# Editing a nanobody against the MutS2 Smr domain

The starting design is a nanobody (VHH) modelled against the Smr domain of endonuclease MutS2 from Lacticaseibacillus casei. It meets the target with all three CDRs and part of its framework.

Target: LDLRGERYDQAMADLDQYIDAALLAGYPSVTIIHGLGTGAIRNGVTQYLKRNRQVKTYGFAPQNAGGSGATIVNFK

Starting nanobody: QVQLAESGGGLVQPGGSLRLSCSASGGTSSIDIMGWYRQAPGKQRELVASIELIGVGITNYADSVKGRFTISRDNVEKRVYLEMNNLKPEDTAVYYCNALDGRTFYWGQGTQVTVSS

The predicted pose of the binder on its target:
């Protein structure tokens, strides 16, 4: 999911819907591209993932795959 | 609307190989993930393999196909491939291409794979 260029409130809504869809599909892992910018979207993604009980682990992508501009999410 | 077209199914002997292809058309610029599910008669549809079309290109495989199947992508053509090797009778199923675009799932019509002597 690529959230770059979105307004904060829209990005958080799109994130929530995407995570719900991914869980329903049974995907064990997904990537969220948020970019660096001011850090607002990145921080919002991090807080959402912390609160979501279906998330097992999350962390920034490898350097060759977006680095700290992208987050890899692993589900329980 | 995204439209998915599968090809490459058929009848093959045990130990044989097939390559499935799926192409996406329509509003394809926002597709996040493509993959393959399968459904054998009397069984639930199960995820076989998936690949992200954005970011790192994370791949996932069902345990039953690891080491035998390989998913790959062509991001320019919005196409994915499933190379199926060392096929077994238990791999017999209808294989469905799938795409996730934000919150919307799109499904192909399915292609029959039959592994029988």
């Amino acid at each position: 999911l690529d959230l770059r260029g979105e307004r904060y409130d829209q990005a958080m809504a799109d994130l929530d819907q995407y995570i719900d869809a991914a869980l329903l599909a049974g995907y064990p892992s997904v990537t969220i591209i948020h970019g660096l910018g001011t850090g607002a979207i990145r921080n919002g993604v991090t807080q959402y993932l912390k609160r979501n009980r279906q998330v097992k682990t999350y962390g920034f992508a490898p350097q060759n795959a977006g680095g700290s501009g992208a987050t890899i999410v692993n589900f329980k | 609307q995204v439209q998915l077209a599968e090809s490459g199914g058929g009848l093959v002997q045990p130990g044989g190989s097939l390559r499935l292809s799926c192409s996406a058309s329509g509003g394809t610029s926002s597709i996040d993930i493509m993959g393959w599910y399968r459904q054998a008669p009397g069984k639930q549809r199960e995820l076989v393999a998936s690949i992200e079309l954005i970011g790192v290109g994370i791949t996932n495989y069902a345990d039953s196909v690891k080491g035998r199947f390989t998913i790959s992508r062509d991001n320019v053509e919005k196409r994915v491939y499933l190379e199926m090797n060392n096929l077994k009778p238990e791999d017999t199923a209808v294989y469905y291409c799938n795409a996730l675009d934000g919150r919307t799932f799109y499904w192909g019509q399915g292609t029959q794979v039959t592994v029988s002597s």

Numbering runs sequentially along each chain, without an antibody scheme. CDR3 lies against a target helix carrying Gln17, Tyr18, Ala21 and Ala25, while CDR2 covers target strand residues Val30, Thr31 and Ile33. CDR1 reaches target Leu1, and all three CDRs and the framework gather around Tyr27 in a target loop. Every structure and outcome here is a model's prediction, untested by experiment. Each design is compared with the parent, meaning the best design so far.

## Ile54→Val

In CDR2, Ile54 rests against target Leu1 and Ile33. The calculation is about indifferent to valine, so the parent stays. The shorter side chain only grazes those residues, while binder Ile58 shifts from target Ile72 to Ser29 and Val30, perhaps compensating.

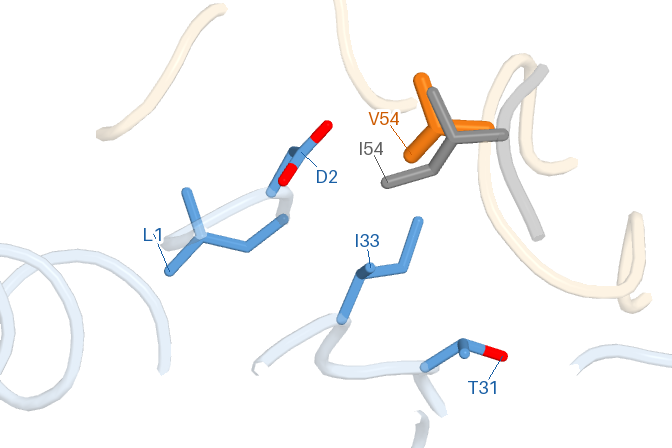
Ile54→Val, with the old side chain gray, the new one orange, and target Leu1, Asp2, Thr31 and Ile33 blue. Throughout, dashed lines are the polar contacts of just the one model drawn; the text goes by what most predictions agree on, which may be fewer bonds.

## Asp32→Asn

Asp32 of CDR1 hydrogen-bonds to the target's Leu1 backbone and touches its Tyr18. The neutral amide is disfavored by the calculation. Both contacts survive, so local geometry offers no clear explanation. Among changes elsewhere, binder Phe105 loses target Ala21, and binder Arg103 leaves target Gln17 for a salt bridge with Asp14.

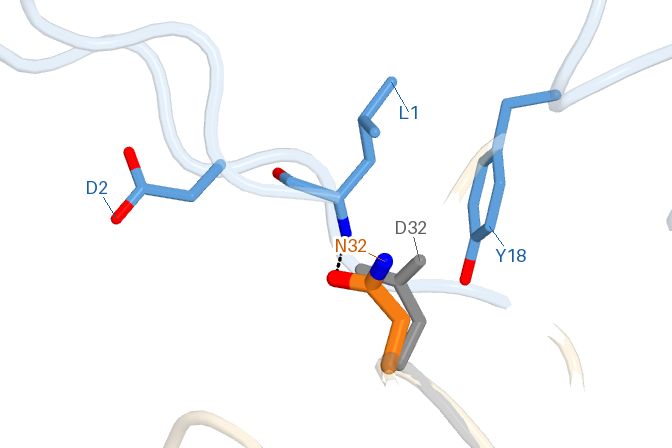
Asp32→Asn beside target Leu1, Asp2 and Tyr18.

## Leu100→Ile

Leu100 in CDR3 sits among target Tyr18, Ala21 and Tyr27. The calculation favors isoleucine, and this design becomes the parent. Ile100 keeps those partners and adds target Ala22. Binder Gly35 and Tyr37 gain hydrogen bonds to target Tyr27, although binder Asp32 loses its bond to Leu1. Branching closer to the backbone probably seats this hydrophobic patch more snugly.

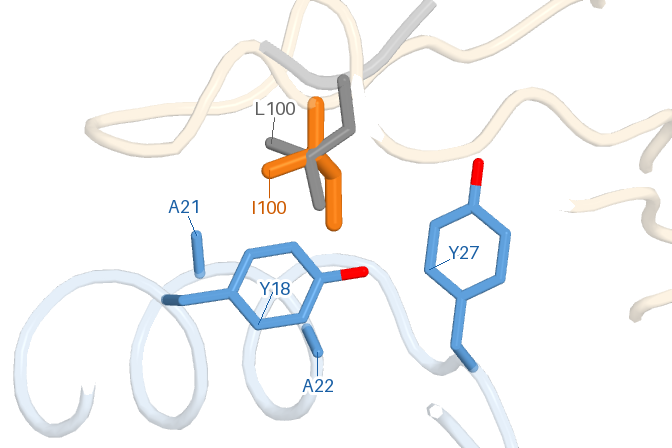
Leu100→Ile among target Tyr18, Ala21, Ala22 and Tyr27.

## Asp32→Met and Phe105→Arg

Binder Asp32 now touches target Leu1 and Tyr18, while Phe105 in CDR3 covers target Ala21, Leu24 and Ala25. This pair is disfavored. The nanobody adopts a different pose, with Met32 against target Gln17, Tyr18 and Ala21, and Arg105 hydrogen-bonded to the target's Leu24 backbone. Either long side chain could drive the move.

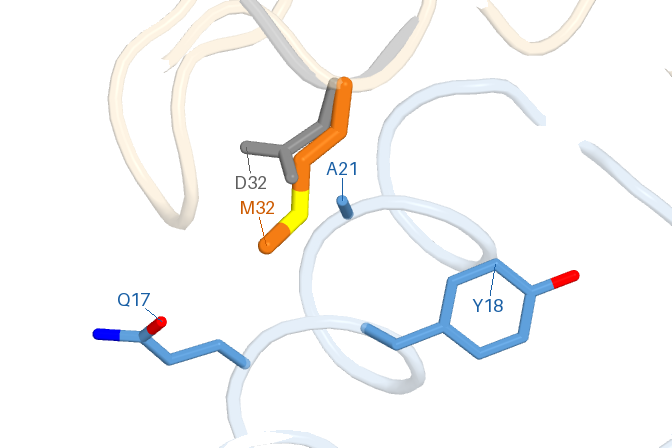
Asp32→Met near target Gln17, Tyr18 and Ala21, with the old binder laid onto the new pose.

## Ile54→Val with Ile100 present

Binder Ile54 still contacts target Leu1 and Ile33 in this parent. Here the calculation disfavors valine. Both contacts persist, so they don't explain the result, but an edit that is neutral in one parent can evidently carry a cost in another.

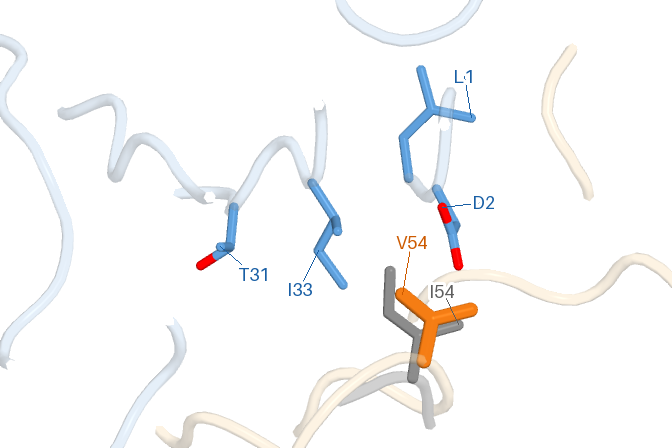
Ile54→Val beside target Leu1, Thr31 and Ile33.

## Asp32→Glu and Ser50→Asp

Binder Asp32 lies against target Leu1 and Tyr18, and Ser50 in CDR2 against target Tyr27. The combination is strongly disfavored, and the model cannot place the nanobody reliably. Burying a carboxylate beside the tyrosine ring is a plausible cost, though the longer side chain at 32 may also matter.

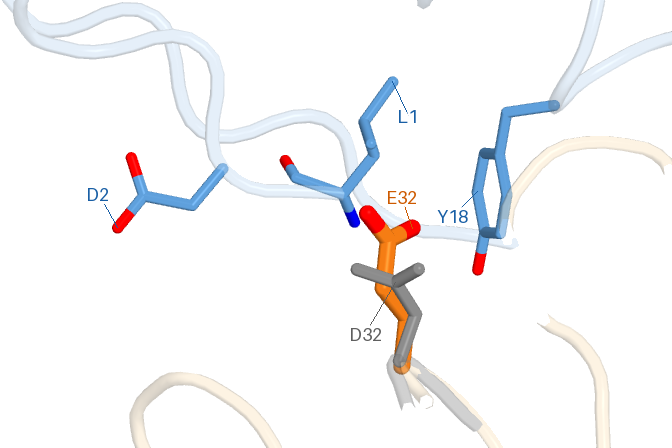
Asp32→Glu near target Leu1, Asp2 and Tyr18, with the variant laid onto the parent's pose.

## Ser50→Phe and Asn98→Lys

Binder Ser50 and CDR3's Asn98 both touch target Tyr27, and Asn98 also hydrogen-bonds to it. The calculation strongly disfavors this design, leaving its placement uncertain. Phenylalanine may crowd the tyrosine, while lysine puts a long, charged group where a compact amide fits.

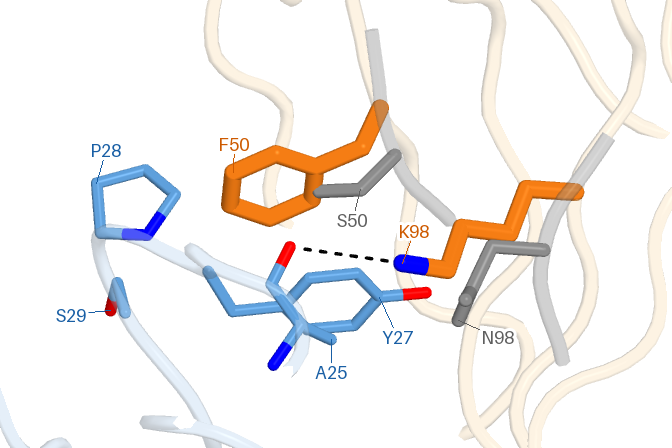
Ser50→Phe and Asn98→Lys around target Ala25, Tyr27, Pro28 and Ser29.

## Asp32→Asn, Glu52→Asp, Ile54→Val and Arg103→Asn

Binder Asp32 and Ile54 flank target Leu1, also touching target Tyr18 and Ile33 respectively. Glu52 in CDR2 hydrogen-bonds to target Thr31, and Arg103 in CDR3 only brushes target Gln17 and Ala21. Together the edits are favored by the calculation, and all four carry forward.

Asn103 hydrogen-bonds to target Gln17, and Asn32 to the Leu1 backbone. Asp52 keeps the bonds to Thr31 and adds target Val30, while Val54 lets go of Leu1. Compact polar groups may suit these distances. Since the edits at 32 and 54 bring no gain alone, 52 and 103 are tempting explanations, but neither is isolated.

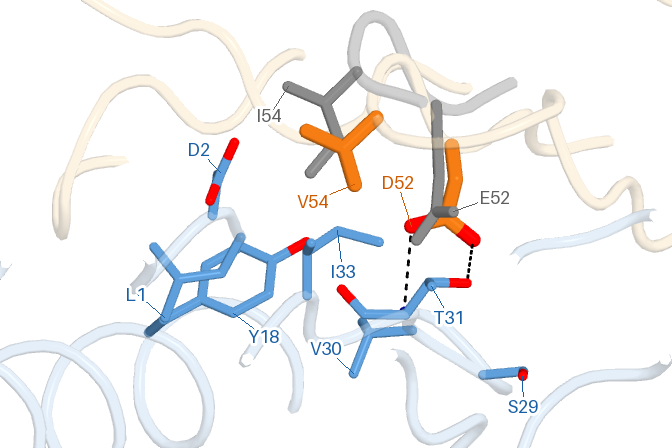
Glu52→Asp and Ile54→Val beside target Leu1, Val30, Thr31 and Ile33.

## Asn32→Val

The parent's Asn32 bonds to the target's Leu1 backbone and leans on its Tyr18. Valine is strongly disfavored, and no dependable arrangement emerges. Its branched, nonpolar side chain cannot hydrogen-bond, suggesting that this spot prefers a small polar group.

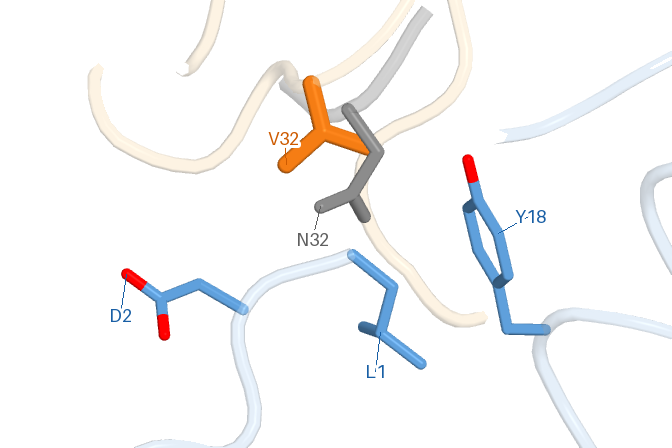
Asn32→Val near target Leu1, Asp2 and Tyr18.

## Asp101→Gln and Phe105→Asp

Within CDR3, Asp101 has no lasting target contact, whereas Phe105 covers target Ala21, Leu24 and Ala25. The calculation disfavors the pair. Gln101 finds no steady partner, and Asp105 merely skims Ala25. A carboxylate may be a poor neighbor for this nonpolar patch, though the two effects aren't separated here.

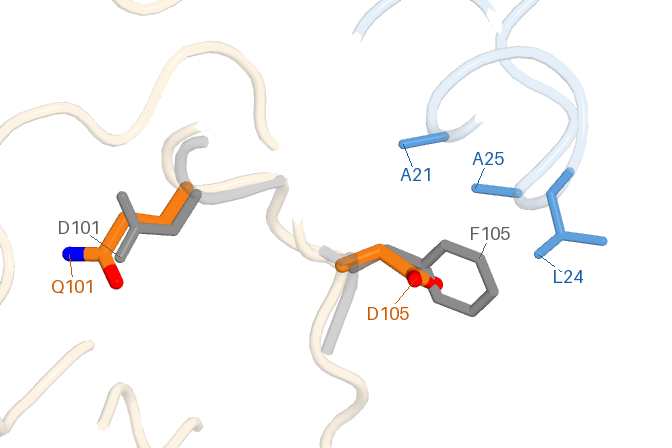
Asp101→Gln and Phe105→Asp with target Ala21, Leu24 and Ala25.

## Val54→Asn

Binder Val54 sits against target Ile33. Asparagine is strongly disfavored by the calculation, and the complex can no longer be modelled with confidence. Isoleucine and valine both support the pose, so the likely problem is an amide giving up water to face a hydrocarbon surface.

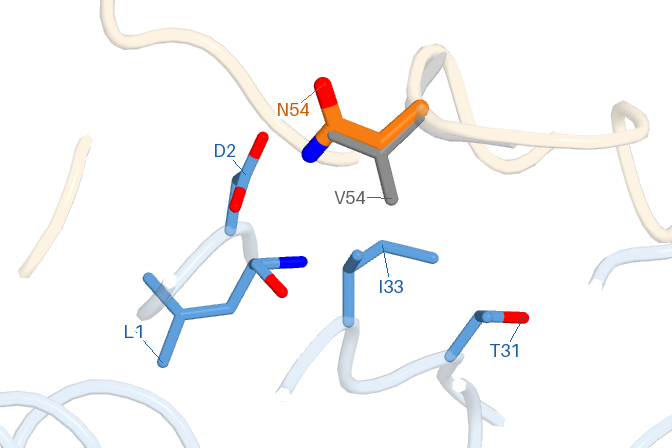
Val54→Asn near target Leu1, Thr31 and Ile33, with the variant laid onto the parent's pose.

## Ile33→Leu and Val56→Gly

The binder's own Ile33, in CDR1, spans target Tyr18 and Tyr27, while Val56 in CDR2 meets target Ala65. This design is disfavored. Leu33 retains only Tyr27, Gly56 makes glancing contact with target Asn64 and Ala65, and binder Asp52 loses target Val30. New contacts from binder Leu47 and Ile58 apparently fail to offset the thinner packing.

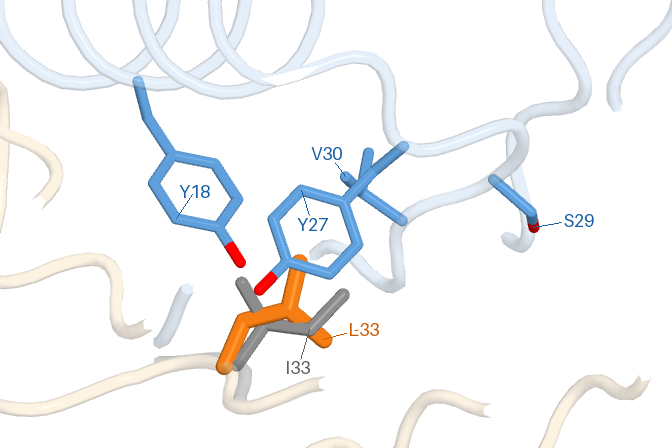
Binder Ile33→Leu beside target Tyr18, Tyr27, Ser29 and Val30.

## Gly102→Arg and Phe105→Ser

Gly102 in CDR3 lies just within reach of target Tyr18, and binder Phe105 covers target Ala21, Leu24 and Ala25. The calculation favors the pair, making it the new parent. Arg102 only grazes Tyr18 and Ser105 only grazes Ala25, so contacts don't explain the gain. The aromatic ring at 105 is dispensable, at least alongside Arg102.

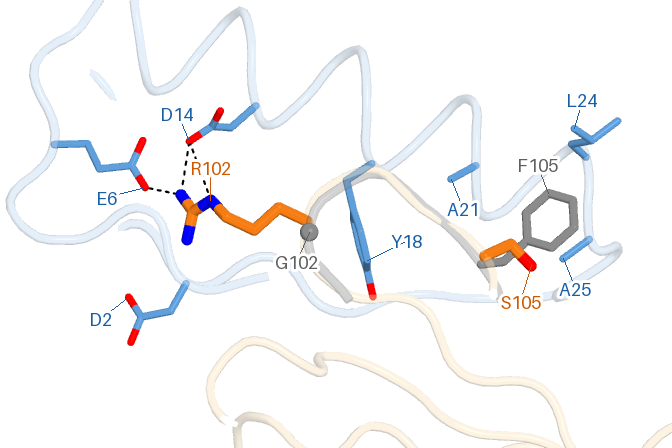
Gly102→Arg and Phe105→Ser with target Asp14, Tyr18, Ala21, Leu24 and Ala25.

## Asn32→Arg

In this parent, Asn32 nestles against target Leu1 and Tyr18. Arginine is strongly disfavored, with no trustworthy placement of the nanobody. Its length, its positive charge or both may be too much for a site that accommodates aspartate and asparagine.

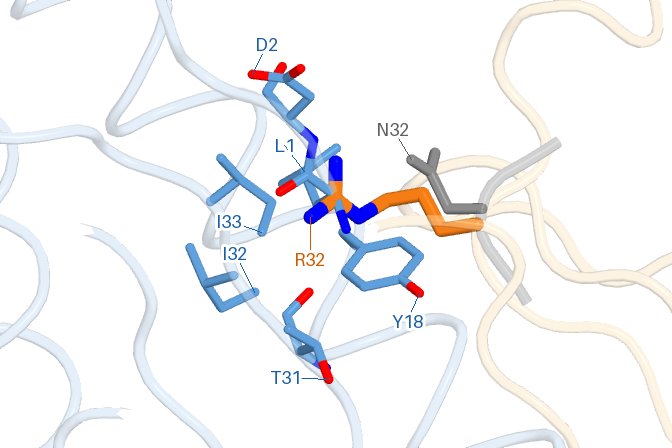
Asn32→Arg near target Leu1, Asp2 and Tyr18, with the variant laid onto the parent's pose.

## Ile33→Phe, Val56→Gly, Ile100→Phe and Ser105→Phe

Binder Ile33 and Ile100 both contact target Tyr18 and Tyr27. Binder Val56 meets target Ala65, and Ser105 brushes target Ala25. The calculation strongly disfavors this set and settles on no reliable pose. New rings at 33 and 100 could overfill the space between the tyrosines, but no single edit can be blamed.

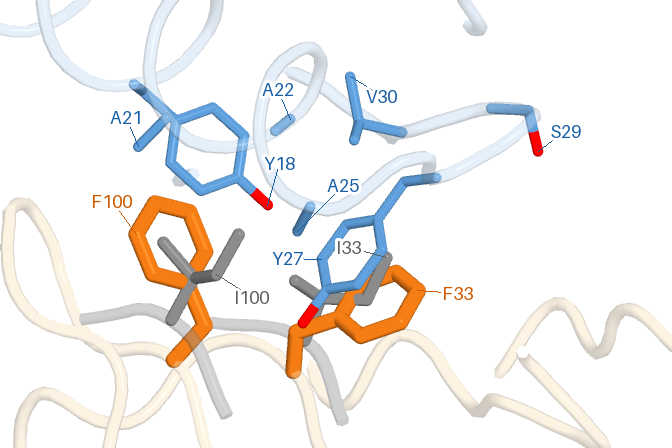
Binder Ile33→Phe and Ile100→Phe among target Tyr18, Ala21, Ala22 and Tyr27.

## Gly55→Asp

Gly55 in CDR2 makes only faint contact with target Ile33. Aspartate is strongly disfavored, and the binding geometry becomes uncertain. The loop may need glycine's backbone freedom, or there may be no room for a charged side chain.

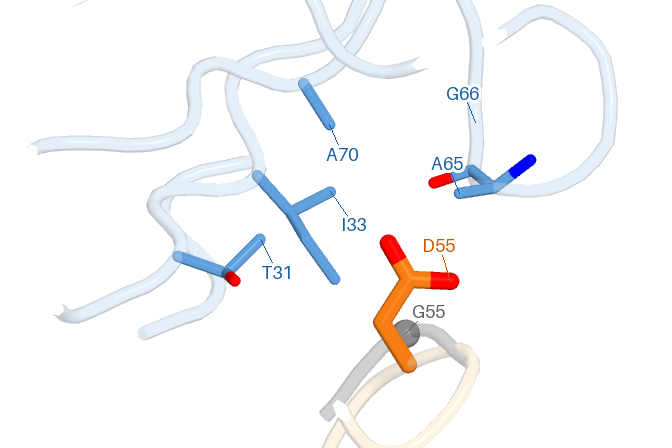
Gly55→Asp near target Thr31, Ile33, Ala65 and Gly66.

## Asp101→Gln

Binder Asp101 has no steady partner on the target. On its own, glutamine is favored by the calculation and is kept. It makes no steady contact either, so any explanation, such as altered loop shape or charge, is speculative. The result hints that Phe105→Asp is the liability in the earlier pair, although the parents differ.

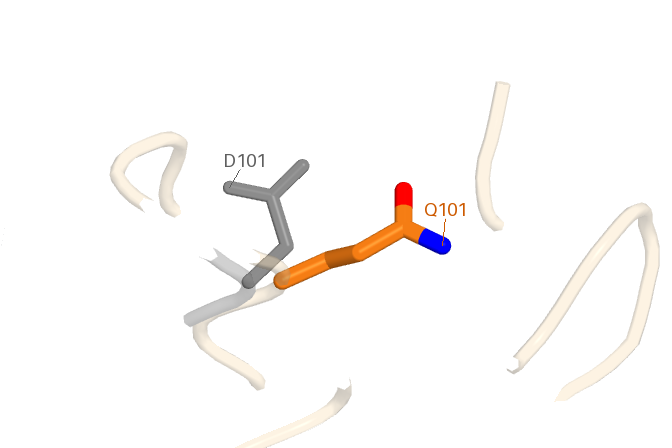
Asp101→Gln, with no target residue close enough to draw.

## The resulting design

The best design overall carries Asp32→Asn, Glu52→Asp, Ile54→Val, Leu100→Ile, Asp101→Gln, Gly102→Arg, Arg103→Asn and Phe105→Ser. The calculation strongly favors it over the start and predicts its interface confidently.

Final nanobody: QVQLAESGGGLVQPGGSLRLSCSASGGTSSINIMGWYRQAPGKQRELVASIDLVGVGITNYADSVKGRFTISRDNVEKRVYLEMNNLKPEDTAVYYCNAIQRNTSYWGQGTQVTVSS

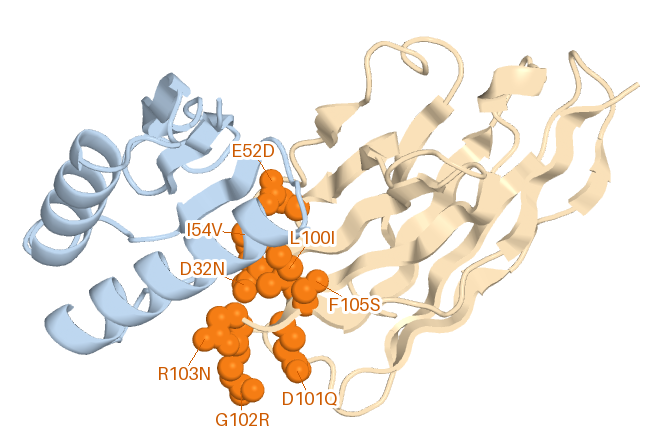
The final complex, with the target pale blue, the binder pale orange and side chains that differ from the start as orange spheres.

## What this target wants from a binder

The predictions favor a close fit around target Tyr27 and Tyr18. Isoleucines at binder positions 33 and 100 span both rings, a small Ser50 sits beside Tyr27, and binder Gly35, Tyr37 and Asn98 supply hydrogen bonds to it. Designs that add aromatic bulk or charge here are strongly disfavored, though each contains several edits.

Along the target's strands, the favored CDR2 has a carboxylate at 52 bonding to target Thr31, an aliphatic residue at 54 and glycine at 55. Its Val56 and Ile58 extend the nonpolar contact to target Ala65 and Ile72. At the edges, the best design uses compact polar side chains, with Asn32 by target Leu1 and Asn103 by target Gln17. Glutamine is preferred to aspartate at binder position 101, despite lacking steady contact.

The clearest things to avoid are the binder edits that are strongly disfavored on their own: valine or arginine at 32, asparagine at 54 and aspartate at 55.